# Side-chain replacements in a minibinder for Replication factor A protein 3

The target is Replication factor A protein 3 from sordariomyceta.

Target sequence: MAEQMSTPRITAPYLDNFVGRVIMLVGKVTQLRGDQATLDSDGTVTVLLNRDAHLANGNSVQVIGKVNPDLTIKVLTSRDLGNSVDFGLYSSVVEATHRHSSIFVGN

Starting binder sequence: QNLMADLLEQLLQFAIKGKSKTDEELVVEVIELIYVGVLKNKKKTKKEKKEFKKEFKKIIEKYRKEMSKDLLIMIEEVMKQ

Folding the sequences together gives this model.
Amino acid sequence: MAEQMSTPRITAPYLDNFVGRVIMLVGKVTQLRGDQATLDSDGTVTVLLNRDAHLANGNSVQVIGKVNPDLTIKVLTSRDLGNSVDFGLYSSVVEATHRHSSIFVGN
Amino acid sequence: QNLMADLLEQLLQFAIKGKSKTDEELVVEVIELIYVGVLKNKKKTKKEKKEFKKEFKKIIEKYRKEMSKDLLIMIEEVMKQ
Repeated sequence: MAEQMSTPRITAPYLDNFVGRVIMLVGKVTQLRGDQATLDSDGTVTVLLNRDAHLANGNSVQVIGKVNPDLTIKVLTSRDLGNSVDFGLYSSVVEATHRHSSIFVGN
Repeated sequence: QNLMADLLEQLLQFAIKGKSKTDEELVVEVIELIYVGVLKNKKKTKKEKKEFKKEFKKIIEKYRKEMSKDLLIMIEEVMKQ
């Protein structure tokens, strides 16, 4: 129980393993439509925005949110990361943390 | 603090929280991935790389007293690159 205090970092391929959990995800905003956005994070993910979220099309964003059963993410907070994020490196780091999930993710 | 520095700090916190020596080695492996990845990025200027190294050292100093001697030695080996 207490070992699950961290918010694991994921990319789109991990979504179905994290349903019901609060996670952290970085992706590039590819589409903004009302209260939803589409991100590219090693795959397509739809995020459900709240009134405080401020995403910019073409920028990367870090979201903290809860993964829904339909694999959308209900955004709790977001942080704009601009247009210079090295996603390849970020993705490699995320992948490495999941190879050692007992340490970084908690089971 | 940029994304890569945030990841580094988060990883150090994992290593410090009473992890085994095996866990420390695994965390350092990921830290090295970040450190080398930033320094080998051809889109970053010399100034940006220098600022990253400075930030990396500041983060290491922030947590120095909380690190095991083995963890600190492994991180210092990463910084020699």

All structures and effects here are computed predictions, and real binding may differ.

## The two binder helices and the target's helical face

The first step is p.Glu29Ile, in the binder's second helix, and it is predicted to destabilize the complex severely. Glu29 only grazes target His100, and with isoleucine the binder cannot be placed reliably. So faint a contact does not explain the loss, though an exposed site may prefer a charged side chain. The starting design remains the template, the best design so far, on which each step builds.

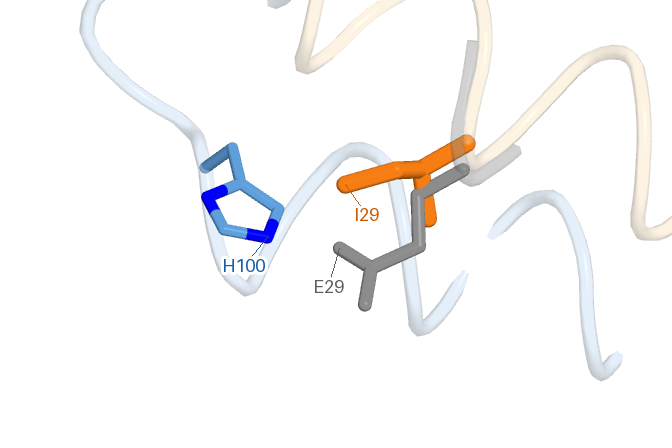
Binder p.Glu29Ile beside target His100, with the old side chain in gray, the new one in orange and target residues in blue. The close-ups each come from a single predicted structure, whose polar contacts are dashed; the discussion ignores those that don't recur across predictions.

In the first helix, p.Leu11Ile is predicted to stabilize the complex, and this variant becomes the template. Both side chains rest against target Phe104, while binder Leu3 gains a contact with target Leu81. Isoleucine branches closer to the backbone and may subtly change how the helix sits.

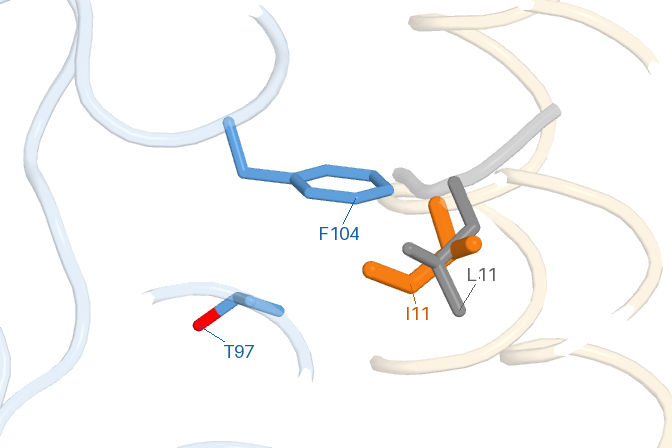
Binder p.Leu11Ile with target Thr97 and Phe104.

With p.Leu33Trp, in the second helix, the prediction is a large destabilization. Leucine lies against target Ser92 and Val93. Tryptophan instead hydrogen-bonds to the backbone of target Met5 and contacts that residue, Thr7, Pro8, Arg9, Thr97 and Phe104, with the binder docked differently. The indole is probably too large for the original site, and Leu33 stays.

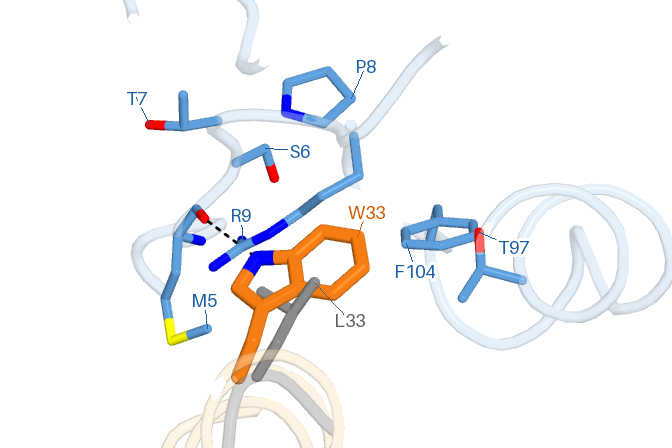
Binder p.Leu33Trp, with the old binder laid onto the new pose, near target Met5 to Arg9, Thr97 and Phe104.

Back on the first helix, p.Phe14Lys is predicted to destabilize the complex and is set aside. Phenylalanine covers target Ile103 and Phe104, whereas lysine reaches only Phe104, and binder Met4 loses target Asp86. A flexible, charged chain seems a poor substitute for a ring on this nonpolar patch.

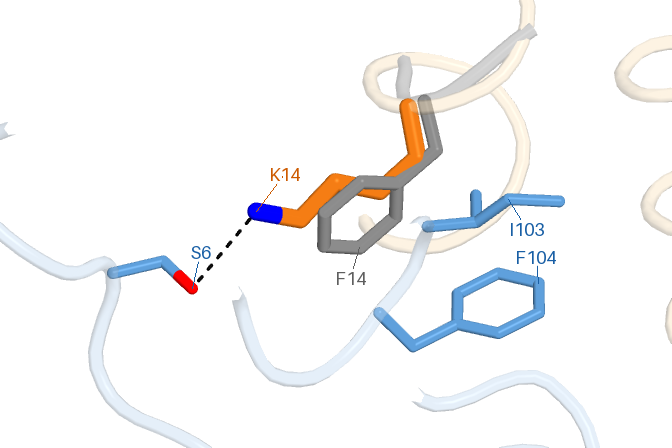
Binder p.Phe14Lys with target Ser6, Ile103 and Phe104.

The replacement p.Leu26Phe, in the second helix, leaves predicted stability about the same, so the template stands. Either residue meets target His100 and Ile103. Binder Glu29 gains a salt bridge to target Arg99 and a hydrogen bond to His100, and the backbone of binder Gln1 bonds to target Arg79, but binder Met4 loses target Asp86. The added polar contacts bring no net benefit.

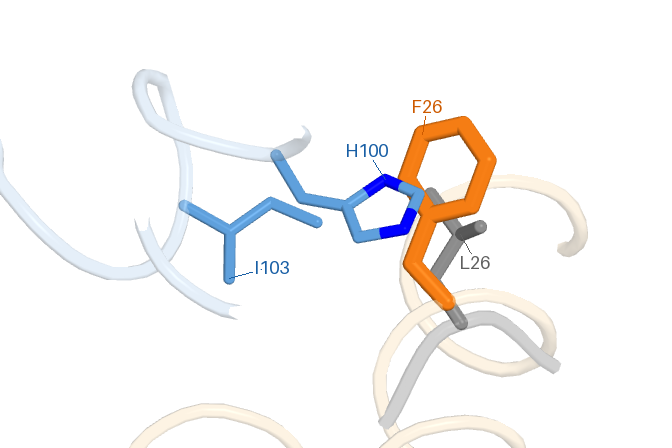
Binder p.Leu26Phe with target His100 and Ile103.

## The binder's amino terminus and nonpolar face

At the binder's tip, p.Gln1Ser is predicted neither to stabilize nor to destabilize the complex appreciably, and is not kept. Glutamine leans on target Arg79, while the shorter serine merely brushes Arg79, Asp80 and Leu81. That packing appears to contribute little.

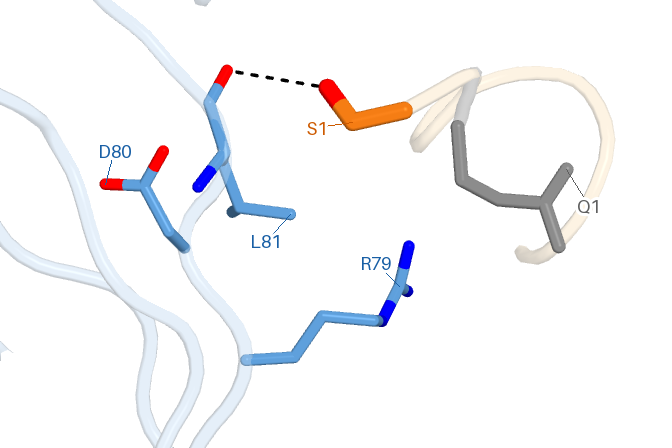
Binder p.Gln1Ser with target Arg79, Asp80 and Leu81.

Next, p.Phe14Tyr is predicted to destabilize the complex. The ring keeps target Ile103 and Phe104, adding packing against target Met5 and a hydrogen bond to its backbone, but binder Leu3 loses target Leu81. Accommodating the hydroxyl may shift the first helix at the expense of its other end. Phe14 is retained.

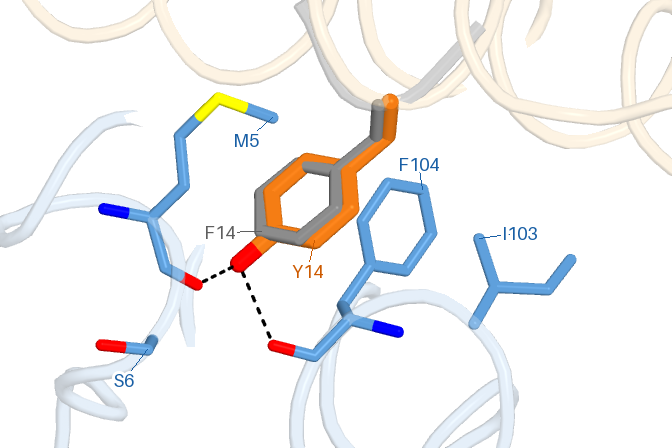
Binder p.Phe14Tyr with target Met5, Ser6, Ile103 and Phe104.

For p.Leu33Phe, the complex is predicted to be strongly destabilized, and the template is unchanged. Phenylalanine keeps leucine's contacts with target Ser92 and Val93 and adds Leu89, so the contacts alone give no explanation. Taken with tryptophan, it suggests that an aromatic ring fits poorly against this target helix.

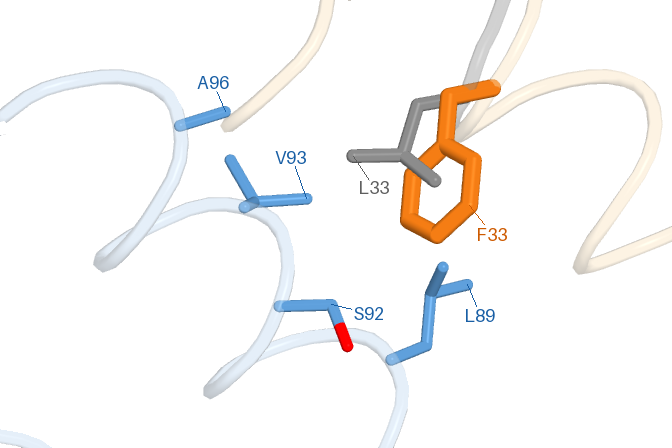
Binder p.Leu33Phe with target Leu89, Ser92, Val93 and Ala96.

A step combining p.Phe14Leu, p.Leu26Met and p.Gly37Ala is predicted to destabilize the complex greatly, and none is carried forward. In the template, Phe14 meets target Ile103 and Phe104, Leu26 meets target His100 and Ile103, and Gly37 in the second helix skims target Leu89. The variant has no dependable docking arrangement, and the loss cannot be assigned to any one replacement.

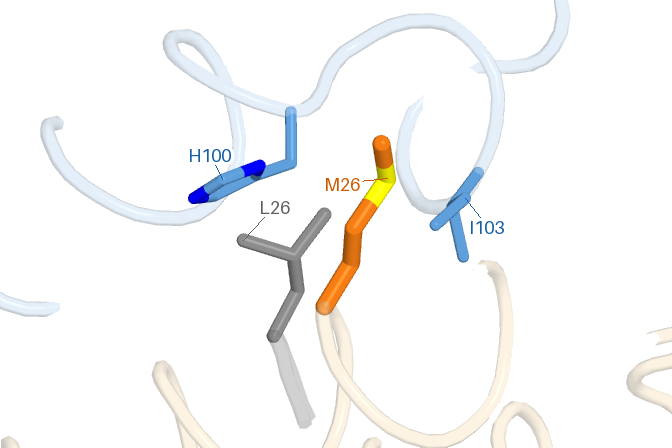
Binder p.Leu26Met with target His100 and Ile103.

Together, p.Ile11Phe, p.Phe14Leu and p.Ile34Glu also bring a large predicted destabilization and are dropped. Binder residue 11 trades target Phe104 for Val93 and Thr97, while Leu14 and Glu34 have no lasting contact with the target. Binder Met4 and Leu33 lose target Asp86 and Ser92, respectively. A charge where the second helix's Ile34 met target Val93 is plausibly costly, but the other replacements may matter as much.

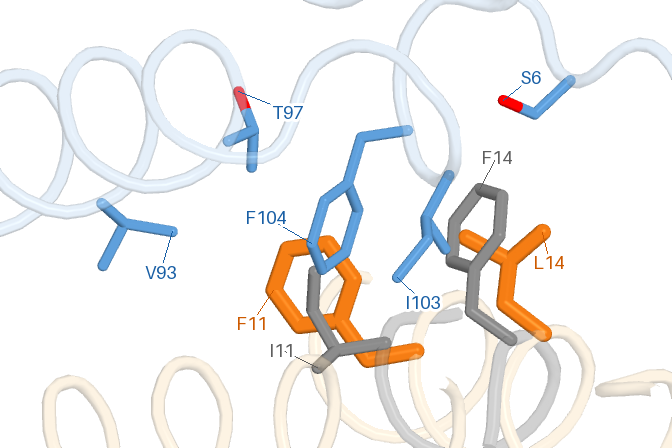
Binder p.Phe14Leu and p.Ile11Phe with target Ser6, Val93, Thr97, Ile103 and Phe104.

## The surfaces around target Phe104, Tyr90 and Arg79

The replacement p.Leu26Ile is predicted to stabilize the complex and joins Ile11 in the template. Isoleucine keeps leucine's contacts with target His100 and Ile103 and also reaches Phe104. Since the larger phenylalanine makes little difference here, shape probably matters more than bulk.

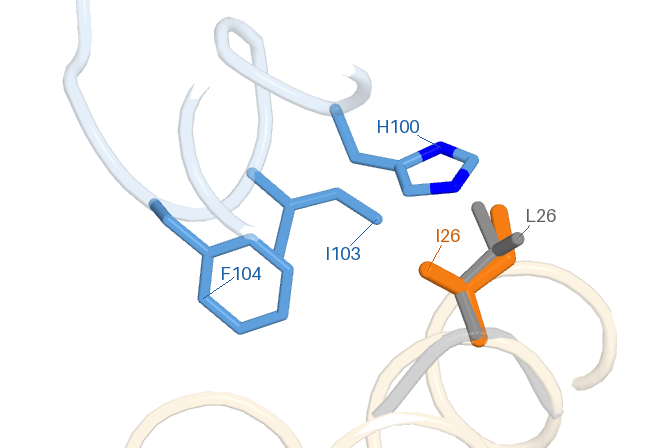
Binder p.Leu26Ile with target His100, Ile103 and Phe104.

Near the start of the first helix, p.Leu3Lys is predicted to destabilize the complex sharply. Leucine nestles among target Val26, Leu81 and Tyr90, and with lysine the binder's position becomes uncertain. Burying a charge among these side chains is the likely penalty, and Leu3 stays.

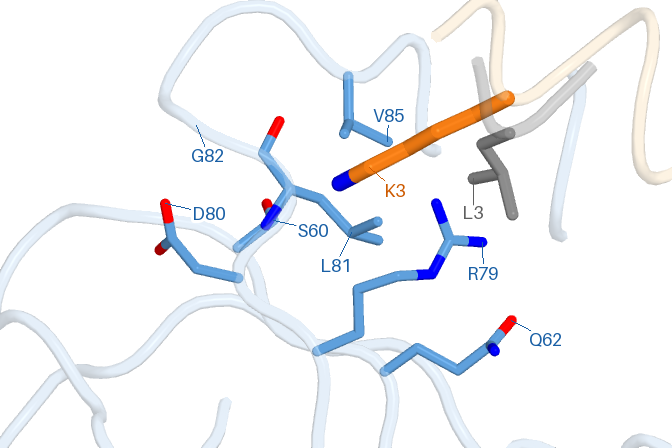
Binder p.Leu3Lys, laid onto the earlier design's pose, near target residues including Gln62, Arg79, Leu81 and Val85.

The reversion p.Ile11Leu destabilizes the modelled complex, so the template keeps Ile11. Contact with target Phe104 persists. Binder Gln1 gains a backbone hydrogen bond to target Arg79 and binder Val30 picks up target Ala96, but binder Phe14 loses target Ile103. As with the opposite swap, the effect may arise through the seating of other residues.

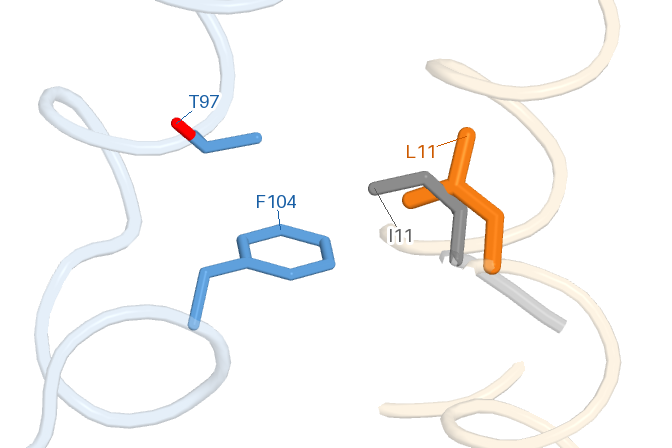
Binder p.Ile11Leu with target Thr97 and Phe104.

On this template, p.Gln1Ser again leaves predicted stability essentially unchanged and is not adopted. Glutamine now scarcely reaches target Arg79, and serine sits just as loosely by Arg79, Asp80 and Leu81, as might be expected of a mobile chain end.

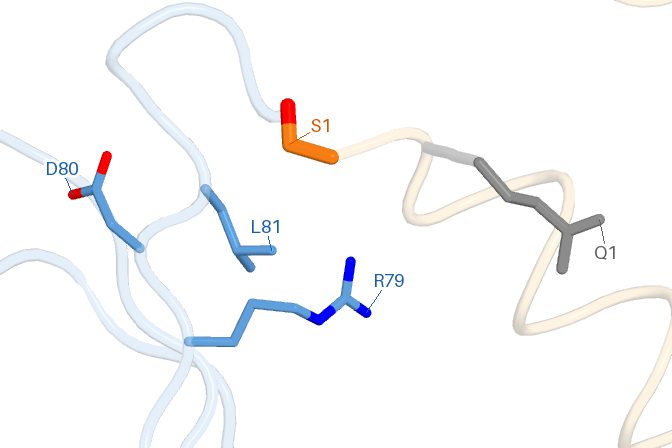
Binder p.Gln1Ser, with the old binder laid onto the new pose, near target Arg79, Asp80 and Leu81.

In the first helix, p.Met4Phe is predicted to be about neutral, and methionine remains. Both side chains lie against target Asp86, Leu89 and Tyr90, a surface that apparently accepts a ring without rewarding it.

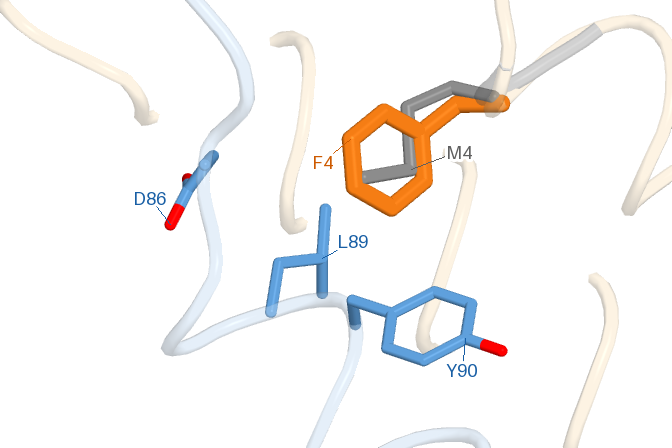
Binder p.Met4Phe with target Asp86, Leu89 and Tyr90.

Combining p.Gln1Ser, p.Ile11Leu and p.Ile34Val is predicted to stabilize the complex, and all three enter the template. Ser1 hydrogen-bonds to target Arg79, which glutamine only grazed. Leu11 keeps target Phe104, the smaller Val34 keeps target Val93, and binder Val30 gains target Ala96. Alone, the serine is neutral and the leucine unfavorable, but valine is never tested separately, so its effect cannot be distinguished from cooperation among the replacements.

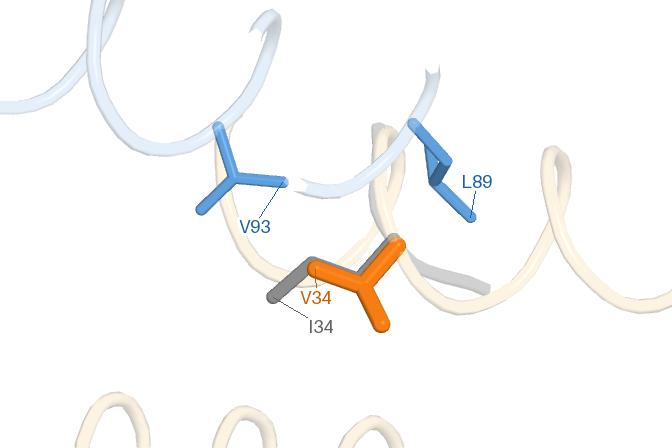
Binder p.Ile34Val with target Leu89 and Val93.

## The whole interface

This last variant ranks best overall, with a complex predicted to be far more stable than the starting one. It differs from the start by p.Gln1Ser, p.Leu26Ile and p.Ile34Val, and its interface is modelled with confidence.

Final binder sequence: SNLMADLLEQLLQFAIKGKSKTDEEIVVEVIELVYVGVLKNKKKTKKEKKEFKKEFKKIIEKYRKEMSKDLLIMIEEVMKQ

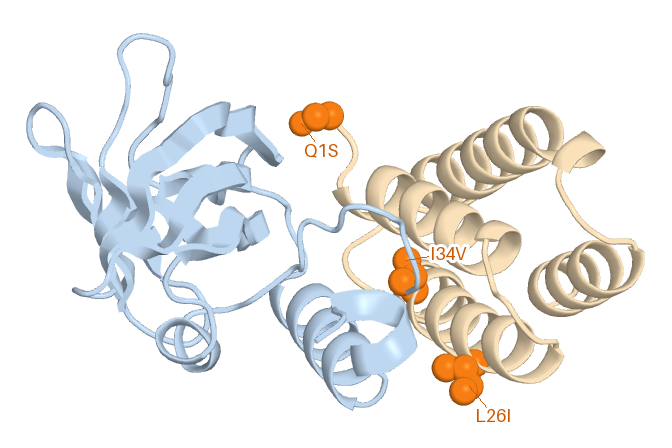
The final complex, with the target in pale blue, the binder in pale orange and side chains that differ from the start as orange spheres.

The predictions favor a nonpolar face spread across two binder helices. At one end, binder Leu3 fits against target Val26, Leu81 and Tyr90, and binder Leu7 and a methionine or phenylalanine at position 4 also meet Tyr90. At the other, binder residues 11, 14, 26, 27 and 30 cover the patch around target Ile103 and Phe104. Phenylalanine is preferred at 14 and isoleucine at 26. At 11, isoleucine wins as a single change, although leucine serves in the best combination. Between the ends, target Val93 suits modest aliphatic side chains, here binder Leu33 and Val34.

Polar contacts line the rim, pairing binder Ser1 and Asp6 with target Arg79, binder Gln10 with target Arg9, and binder Asn41 with target Asp86. On the binder, the predictions argue against lysine at 3 or 14, tyrosine at 14, aromatic rings at 33, isoleucine in place of Glu29 and, less certainly, a charge at 34. They favor well-fitted nonpolar side chains over added bulk or extra contacts for their own sake.